# Antibody variants against an Ignisphaera ArsR family transcriptional regulator

Target sequence: MFVKRRIQQKILEYLKERGEATDKELLEIIGKEFSISYTDLLKILMYLEIEGYIEVKLLKDSFNIVQKTASKRRIL

Starting antibody Fv: VH: EVQLVQSGAEVKKPGSSVKVSCKASGGDFSLNYISWVRQAPGQGLEWMGVIYPLIDSTNYAQKFQGRVTITADESTSTAYMELSSLRSEDTAVYYCARRVYGKDSITYWGQGTLVTVSS VL: NFMLTQPHSVSESPGKTVTISCTRSSGSIGSYPVQWYQQRPGSAPTTVIYEDSKRPSGVPDRFSGSIDSSSNSASLTISGLKTEDEADYYCQSKGSNRLIMVFGGGTKLTVL

A model of the two together, with the target as the first chain:
Amino acid sequence: MFVKRRIQQKILEYLKERGEATDKELLEIIGKEFSISYTDLLKILMYLEIEGYIEVKLLKDSFNIVQKTASKRRIL
Amino acid sequence: EVQLVQSGAEVKKPGSSVKVSCKASGGDFSLNYISWVRQAPGQGLEWMGVIYPLIDSTNYAQKFQGRVTITADESTSTAYMELSSLRSEDTAVYYCARRVYGKDSITYWGQGTLVTVSS
Amino acid sequence: NFMLTQPHSVSESPGKTVTISCTRSSGSIGSYPVQWYQQRPGSAPTTVIYEDSKRPSGVPDRFSGSIDSSSNSASLTISGLKTEDEADYYCQSKGSNRLIMVFGGGTKLTVL
Repeated sequence: MFVKRRIQQKILEYLKERGEATDKELLEIIGKEFSISYTDLLKILMYLEIEGYIEVKLLKDSFNIVQKTASKRRIL
Repeated sequence: EVQLVQSGAEVKKPGSSVKVSCKASGGDFSLNYISWVRQAPGQGLEWMGVIYPLIDSTNYAQKFQGRVTITADESTSTAYMELSSLRSEDTAVYYCARRVYGKDSITYWGQGTLVTVSS
Repeated sequence: NFMLTQPHSVSESPGKTVTISCTRSSGSIGSYPVQWYQQRPGSAPTTVIYEDSKRPSGVPDRFSGSIDSSSNSASLTISGLKTEDEADYYCQSKGSNRLIMVFGGGTKLTVL
């Protein structure tokens, strides 16, 4: 699963820099390097949320992605 | 609008298995996070496990590991919980509970399914 | 692993205010969202508070939720108590691992 891991790393790096992003922004950024569908992105985001790396919240008609680090999760 | 409709009550003998269904209507079933929670008579709520249909991933409470199997059928928008090697202490109301990925984190509950284990 | 501890029962008169506590045994209460469920006799639970303090549509604003870091607890507060509020109330949170739903032991609310 090297491609999936590379995409996950790119998402987490982007969120570290920006603090948050919409799923549309992530699809655009990832789409520059990888060929993935919106459904593929949703699967990847779901894995990241389940494992506790991100939090996904509804913001009107799009998601906001907020990165949570292991240390922030323990402090919060 | 999403609704959760569960299968009807069952009476089972010790040592047998039960499979309870939970049909989720409305919305995209694959985006559901579906948990199973049981409640013995006069007792509190006890989480059994969860399925994430989009990625076909499950996670079980340690107490039920090895006895519970949670599955989903996307074509019928239905989740299933199967509990094997039944004992009298498994007599309970079994609920499915769901949250939708990317929506508010409100938990919605099915109506419950009474499973009675008696000799 | 952690536990959520609730009082077994609370009671109060109609029109008054009651607070139900939910204390987390390990890890910070603020690390994961807290939900509150109401369960009337013979019925399935319903959500009255999610994400610590938010109310689903249709839940009266006399239901409120809060977090207290110093006591490592969450609270459900019901003001203007009505007889229809008589029910069992459960808090729920999650842990850092695969503990998706951890419930408190439940609190029976009696409205005298």

The site on this regulator spans a helix and nearby strands. The helix presents hydrophobic L42, L45, M46, Y47 and I50 beside charged K43 and E49, while the strands supply E55, V56, K57, L58 and F63.

Antibody residues carry H: for the heavy chain or L: for the light chain and are numbered sequentially along each; target residues have no prefix. All structures and binding effects here are computed, not measured. Each round alters the current lead, initially the starting design.

## 1. H:Y101I and H:G102F

In CDR-H3, H:Y101 rests against L45, M46, V56 and F63, while H:G102 grazes V56, L58 and F63. Is substituting isoleucine and phenylalanine an upgrade?

No, it is a predicted downgrade. With no reliable model of the complex, the contacts cannot show which substitution is responsible.

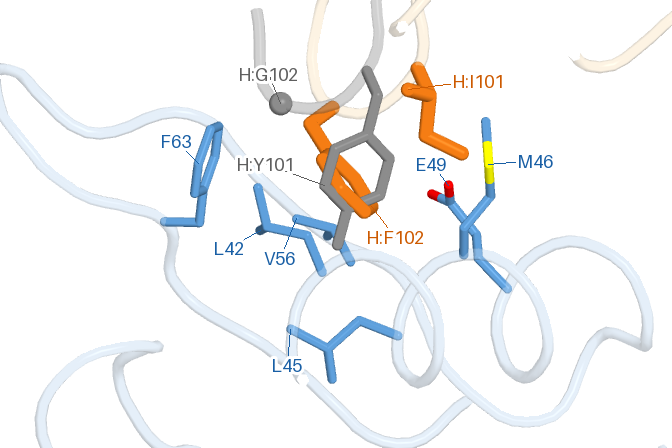
H:Y101I and H:G102F near L45, M46, V56 and F63, with old side chains gray, new ones orange and target residues blue. Here and below, any dashes link polar atoms that lie close in one sampled model; some don't hold up in repeat predictions, and the text doesn't count them.

## 2. H:L54V and H:Y101A

H:L54 in CDR-H2 lies against L42, K43 and M46, and H:Y101 spans helix and strands. Is a variant with valine and alanine here a stronger or weaker binder?

Much weaker, by prediction, and its placement is uncertain. Shortening both side chains probably leaves hydrophobic surface uncovered.

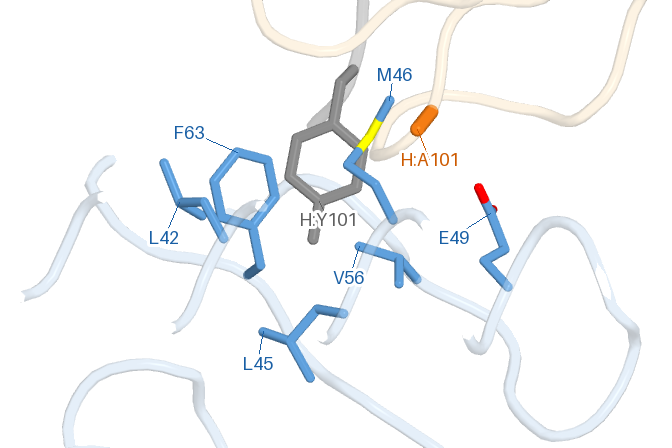
H:Y101A beside L45, M46, V56 and F63.

## 3. H:R99I and L:S31R

H:R99 in CDR-H3 forms a salt bridge with E49, and L:S31 in CDR-L1 just reaches R74. How do these substitutions affect recognition?

Predicted recognition is essentially the same, so neither is kept. The antibody shifts, losing that bridge and the hydrogen bond from H:Y33 to E49, while L:R31 pairs with E55. Packing along the helix also rearranges, and the gains may simply offset the losses.

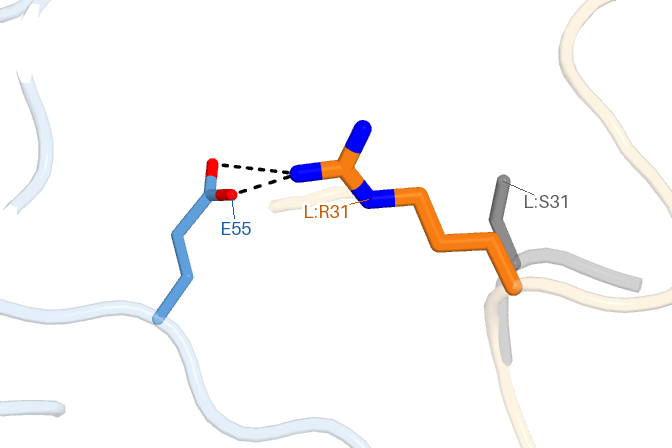
L:S31R beside E55, with the old binder laid onto the new pose.

## 4. H:Y101E

The H:Y101 ring sits among L45, M46, V56 and F63. With glutamate there, is binding tightened or loosened?

Greatly loosened, by the look of the prediction. No dependable pose emerges, but burying a charge among hydrophobic residues is likely to be costly, as is losing the ring.

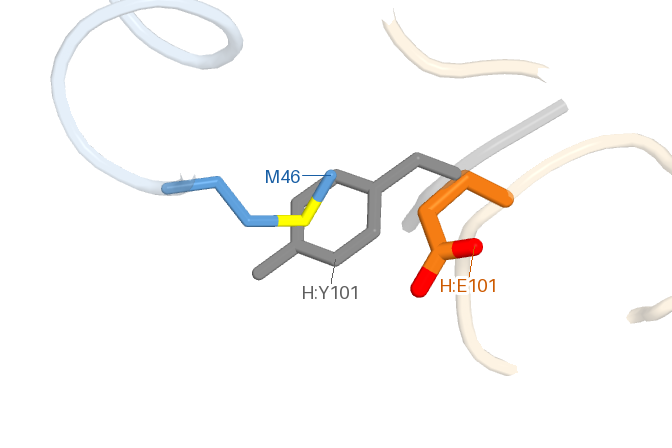
H:Y101E near M46, with the old binder overlaid on the new pose.

## 5. L:G95R

L:G95 in CDR-L3 has no lasting contact with the target. Is arginine a neutral change?

No, it is predicted to be detrimental. The arginine finds no steady partner, although H:Y101 gains contact with E49 and a hydrogen bond to the L45 backbone. These contacts do not explain the decline.

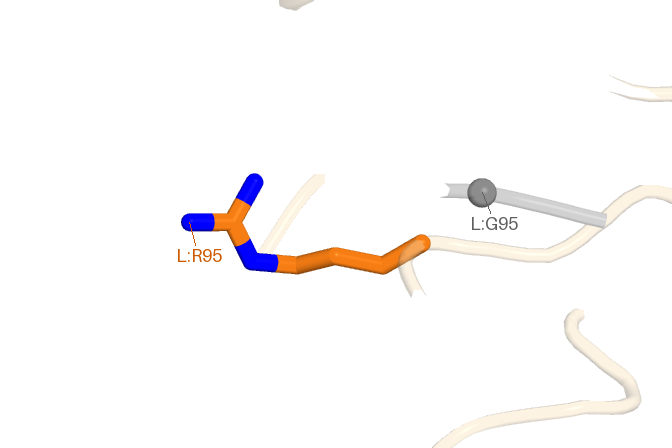
L:G95R, with no target residue close enough to draw.

## 6. H:L54M

H:L54 meets the helix at L42, K43 and M46. Is methionine an upgrade over the current lead?

No, it is a computed downgrade, with no trustworthy pose. Methionine is also hydrophobic, so leucine's branched, less flexible shape may be what matters.

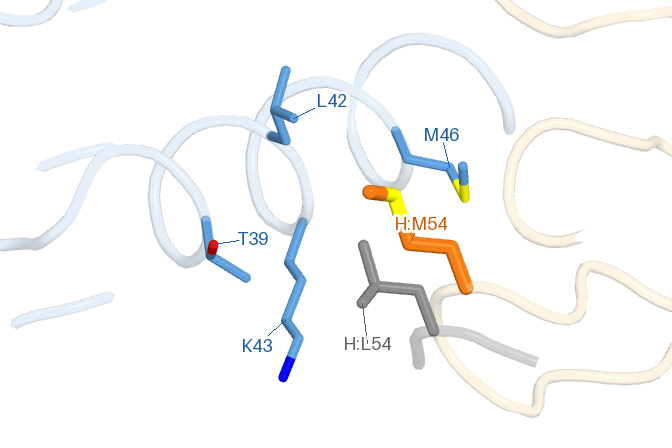
H:L54M beside T39, L42, K43 and M46.

## 7. H:Y52R and H:G102D

H:Y52 in CDR-H2 leans on I50, and H:G102 skims V56, L58 and F63. Do arginine and aspartate make a stronger or weaker binder?

Weaker, the prediction says. The new contacts are uncertain, but either charge could be unwelcome beside these nonpolar residues.

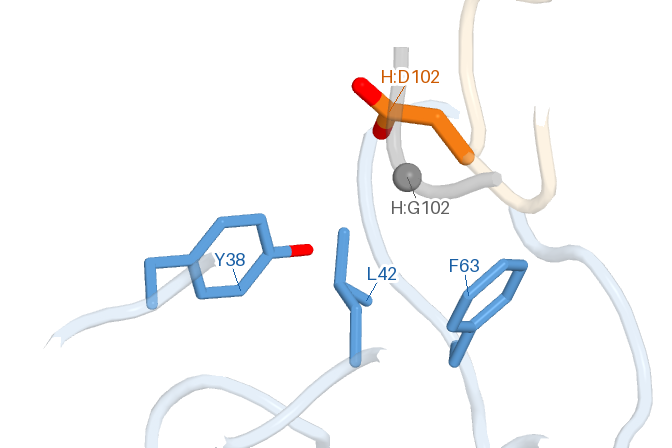
H:G102D near Y38, L42 and F63, with the old binder laid onto the new pose.

## 8. H:Y101I and L:S31Q

H:Y101 covers the patch around M46 and F63, while L:S31 only brushes R74. What do isoleucine and glutamine do to recognition?

Predicted recognition suffers, and the pose is unresolved. H:Y101I also appears in round 1, which casts suspicion on losing the ring, though neither round isolates it.

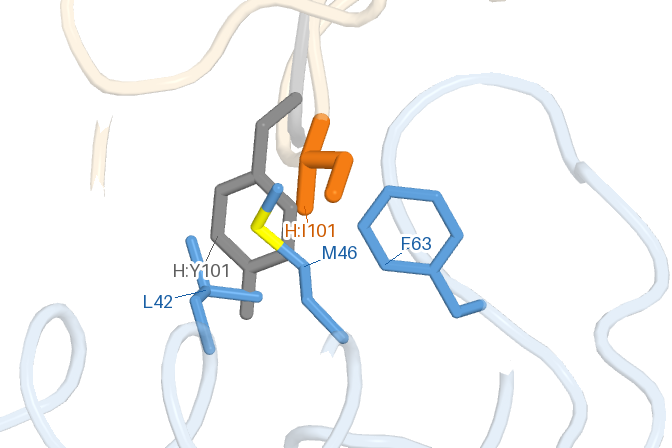
H:Y101I near L42, M46 and F63, with the old binder overlaid on the new pose.

## 9. H:Y52G and H:G102F

H:Y52 touches I50, and H:G102 lies lightly against the strands. With glycine and phenylalanine in their places, is binding tightened or loosened?

Loosened, in the computation, with no clear pose. Lost contact with I50 and crowding at the strands are both plausible causes.

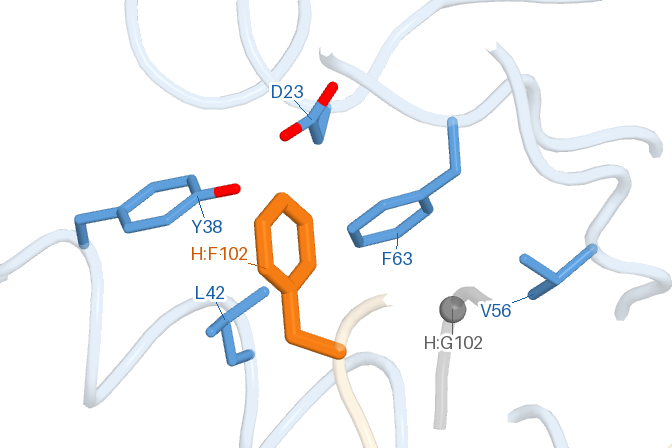
H:G102F among D23, Y38, L42, V56 and F63.

## 10. H:L54I and H:Y101F

H:L54 contacts L42, K43 and M46; H:Y101 contacts L45, M46, V56 and F63. Is this pair of conservative substitutions neutral?

No, it is expected to be detrimental. H:F101 keeps the tyrosine's partners and adds E49, but the antibody shifts, H:I54 lacks the K43 contact, and H:I55 loses M46. A disturbed CDR-H2 fit may be responsible.

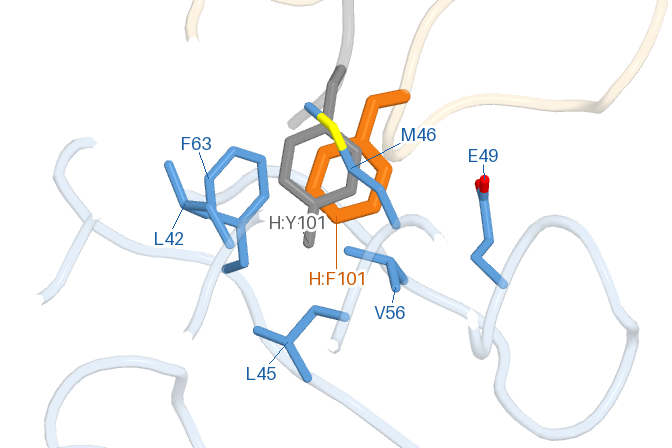
H:Y101F beside L45, M46, E49, V56 and F63.

## 11. H:Y101F

H:Y101 holds a hydroxyl-bearing ring against L45, M46, V56 and F63. Is phenylalanine alone an upgrade?

Yes, a large predicted upgrade, and this variant becomes the current lead. The ring keeps those partners and adds E49, while H:Y33 settles against E49 and I50. The largely nonpolar patch probably prefers a ring with no hydroxyl to bury.

The round 10 variant differs from this one only by H:L54I, which marks that substitution as the costly one there.

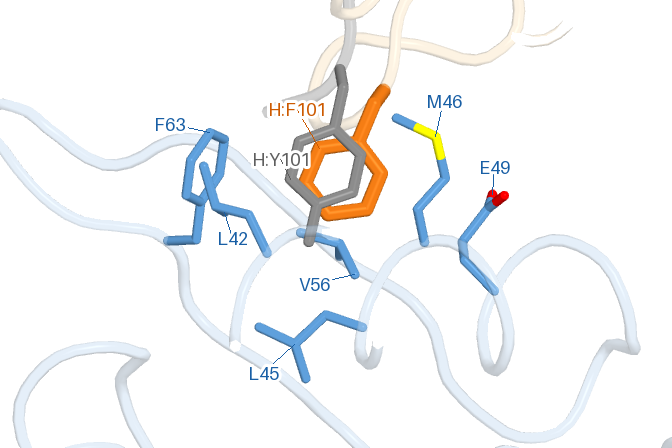
H:Y101F among L42, L45, M46, E49, V56 and F63.

## 12. H:D56G and H:G102A

H:D56 in CDR-H2 has no steady target partner, while H:G102 now forms a backbone-to-backbone hydrogen bond with L58. Do glycine and alanine give a stronger or weaker binder?

Weaker, as modelled. H:A102 keeps the bond and nestles against V56 and F63, but packing is lost between H:Y33 and E49 and between H:I55 and K43. The added methyl may nudge the interface, or the new glycine may make CDR-H2 too flexible.

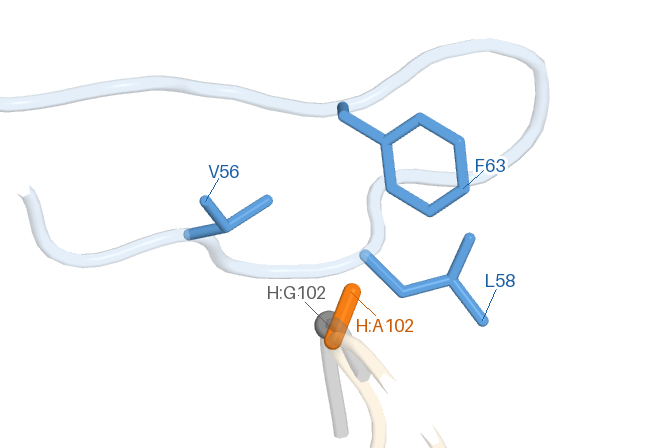
H:G102A beside V56, L58 and F63.

## 13. H:L31K and H:Y33G

In CDR-H1, H:L31 grazes M46 and F63, while H:Y33 lies against M46, E49 and I50 and hydrogen-bonds to E49. How does recognition respond to lysine and glycine?

It suffers badly in the prediction. The antibody shifts, H:K31 meets L42, and H:G33 makes no lasting contact. Losing the tyrosine's interactions is a likely cause, though the lysine may contribute.

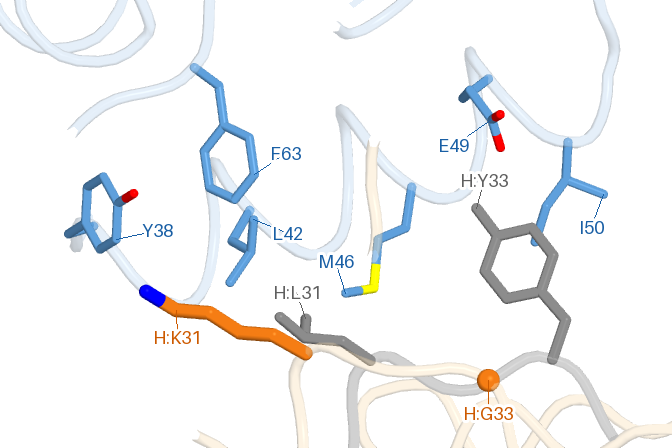
H:L31K and H:Y33G near L42, M46, E49, I50 and F63.

## 14. H:Y52I and H:T107D

H:Y52 rests on I50, and H:T107 in CDR-H3 has no steady target contact. With isoleucine and aspartate, is binding tightened or loosened?

Tightened, by prediction, and both substitutions join the current lead. H:I52 reaches M46 as well as I50, H:L31 gains L42 and F63, and H:F101 gains L42, although H:Y33 gives up its packing.

A compact hydrophobic residue may let the loops sit closer to the helix. H:D107 has no steady target partner, but an indirect contribution cannot be excluded.

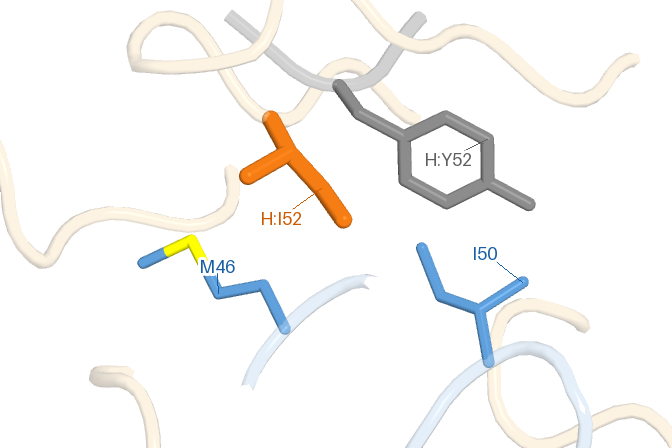
H:Y52I beside M46 and I50.

## 15. H:K103T and L:K94R

H:K103 in CDR-H3 lies against L58, while L:K94 in CDR-L3 makes no lasting target contact. Is substituting threonine and arginine neutral?

No, it is predicted to be beneficial, and both are carried forward. H:T103 still touches L58, and L:R94 forms a salt bridge with E55. L:R98 gains a hydrogen bond to the V56 backbone and no longer sits near the like-charged K68.

Arginine's longer reach may improve charge pairing here, though the two substitutions are not tested separately.

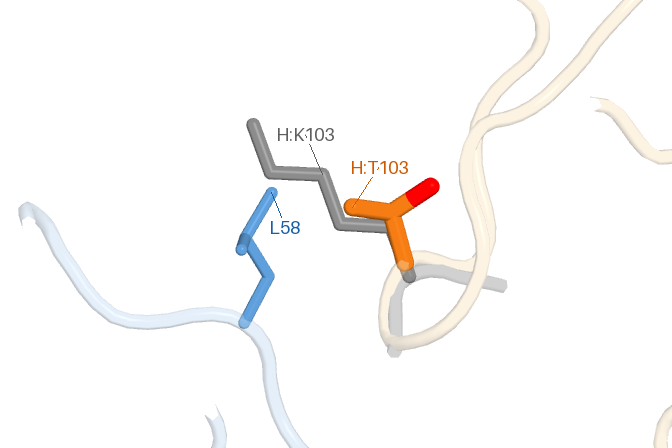
H:K103T beside L58.

## 16. H:L31Y and H:F101I

H:L31 now touches L42 and F63, and H:F101 contacts L42, L45, M46, V56 and F63. Are tyrosine and isoleucine an upgrade over the current lead?

No, they are a predicted downgrade. H:Y31 keeps only L42, H:I101 keeps only M46 and F63, and both H:I52 and H:L54 lose M46. Isoleucine probably cannot span the patch as the ring does, and gains such as a hydrogen bond from H:Y33 to E49 seem not to compensate.

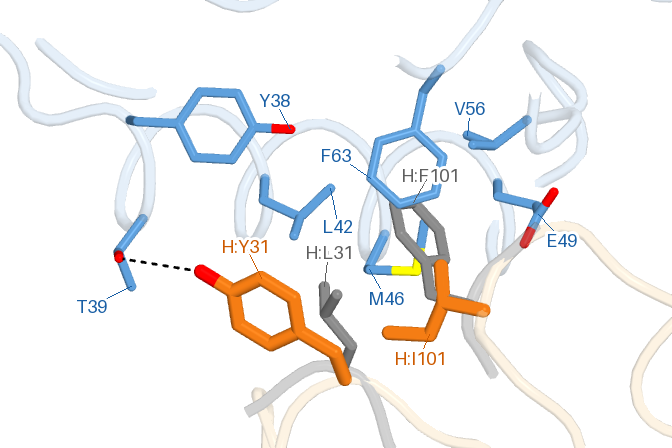
H:L31Y and H:F101I near L42, M46, V56 and F63.

## 17. H:G102R and L:R98N

H:G102 hydrogen-bonds to the L58 backbone, while L:R98 pairs with E49 and bonds to the V56 backbone. Is the variant with arginine and asparagine a stronger or weaker binder?

Far weaker, by prediction, so the current lead stands. No reliable pose is available, but arginine may crowd the strands, and asparagine cannot preserve the salt bridge.

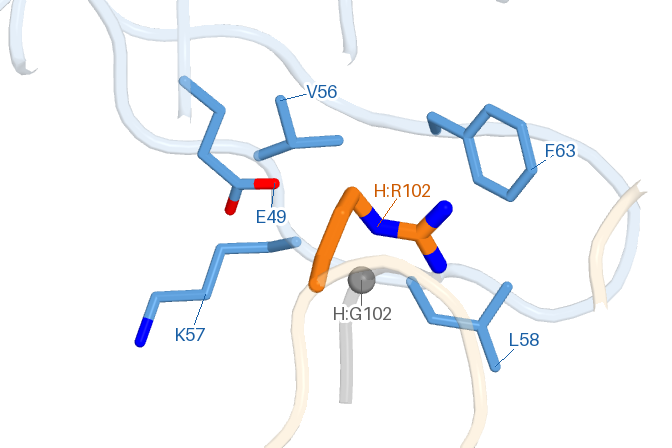
H:G102R near E49, V56, K57, L58 and F63.

## Which design ranks best?

The round 15 variant does, with predicted binding far better than the start's. It carries H:Y52I, H:Y101F, H:K103T, H:T107D and L:K94R.

Final sequence: VH: EVQLVQSGAEVKKPGSSVKVSCKASGGDFSLNYISWVRQAPGQGLEWMGVIIPLIDSTNYAQKFQGRVTITADESTSTAYMELSSLRSEDTAVYYCARRVFGTDSIDYWGQGTLVTVSS VL: NFMLTQPHSVSESPGKTVTISCTRSSGSIGSYPVQWYQQRPGSAPTTVIYEDSKRPSGVPDRFSGSIDSSSNSASLTISGLKTEDEADYYCQSRGSNRLIMVFGGGTKLTVL

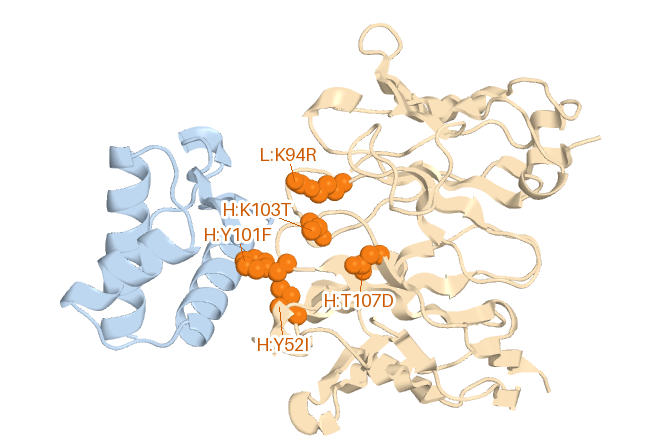
The final complex, with the target pale blue, the binder pale orange and side chains that differ from the start as orange spheres.

## What does this target want from a binder?

The predictions favor a hydrophobic center built on H:F101, whose ring spans the helix and strands. Aliphatic H:L31, H:I52, H:L54 and H:I55 cover the helix around it. Shape appears to matter as well, since leucine at H:54 outranks both methionine and isoleucine.

Along the strands, they favor glycine at H:102, with its backbone bonded to L58 and H:T103 alongside. Light-chain charges complete the site: L:R94 pairs with E55, L:R98 with E49, and L:E51 with K57.

They disfavor a negative charge or a ring hydroxyl at H:101. On the less direct evidence of paired substitutions, they also argue against smaller side chains there, any side chain at H:102, and stripping away H:Y33 or L:R98.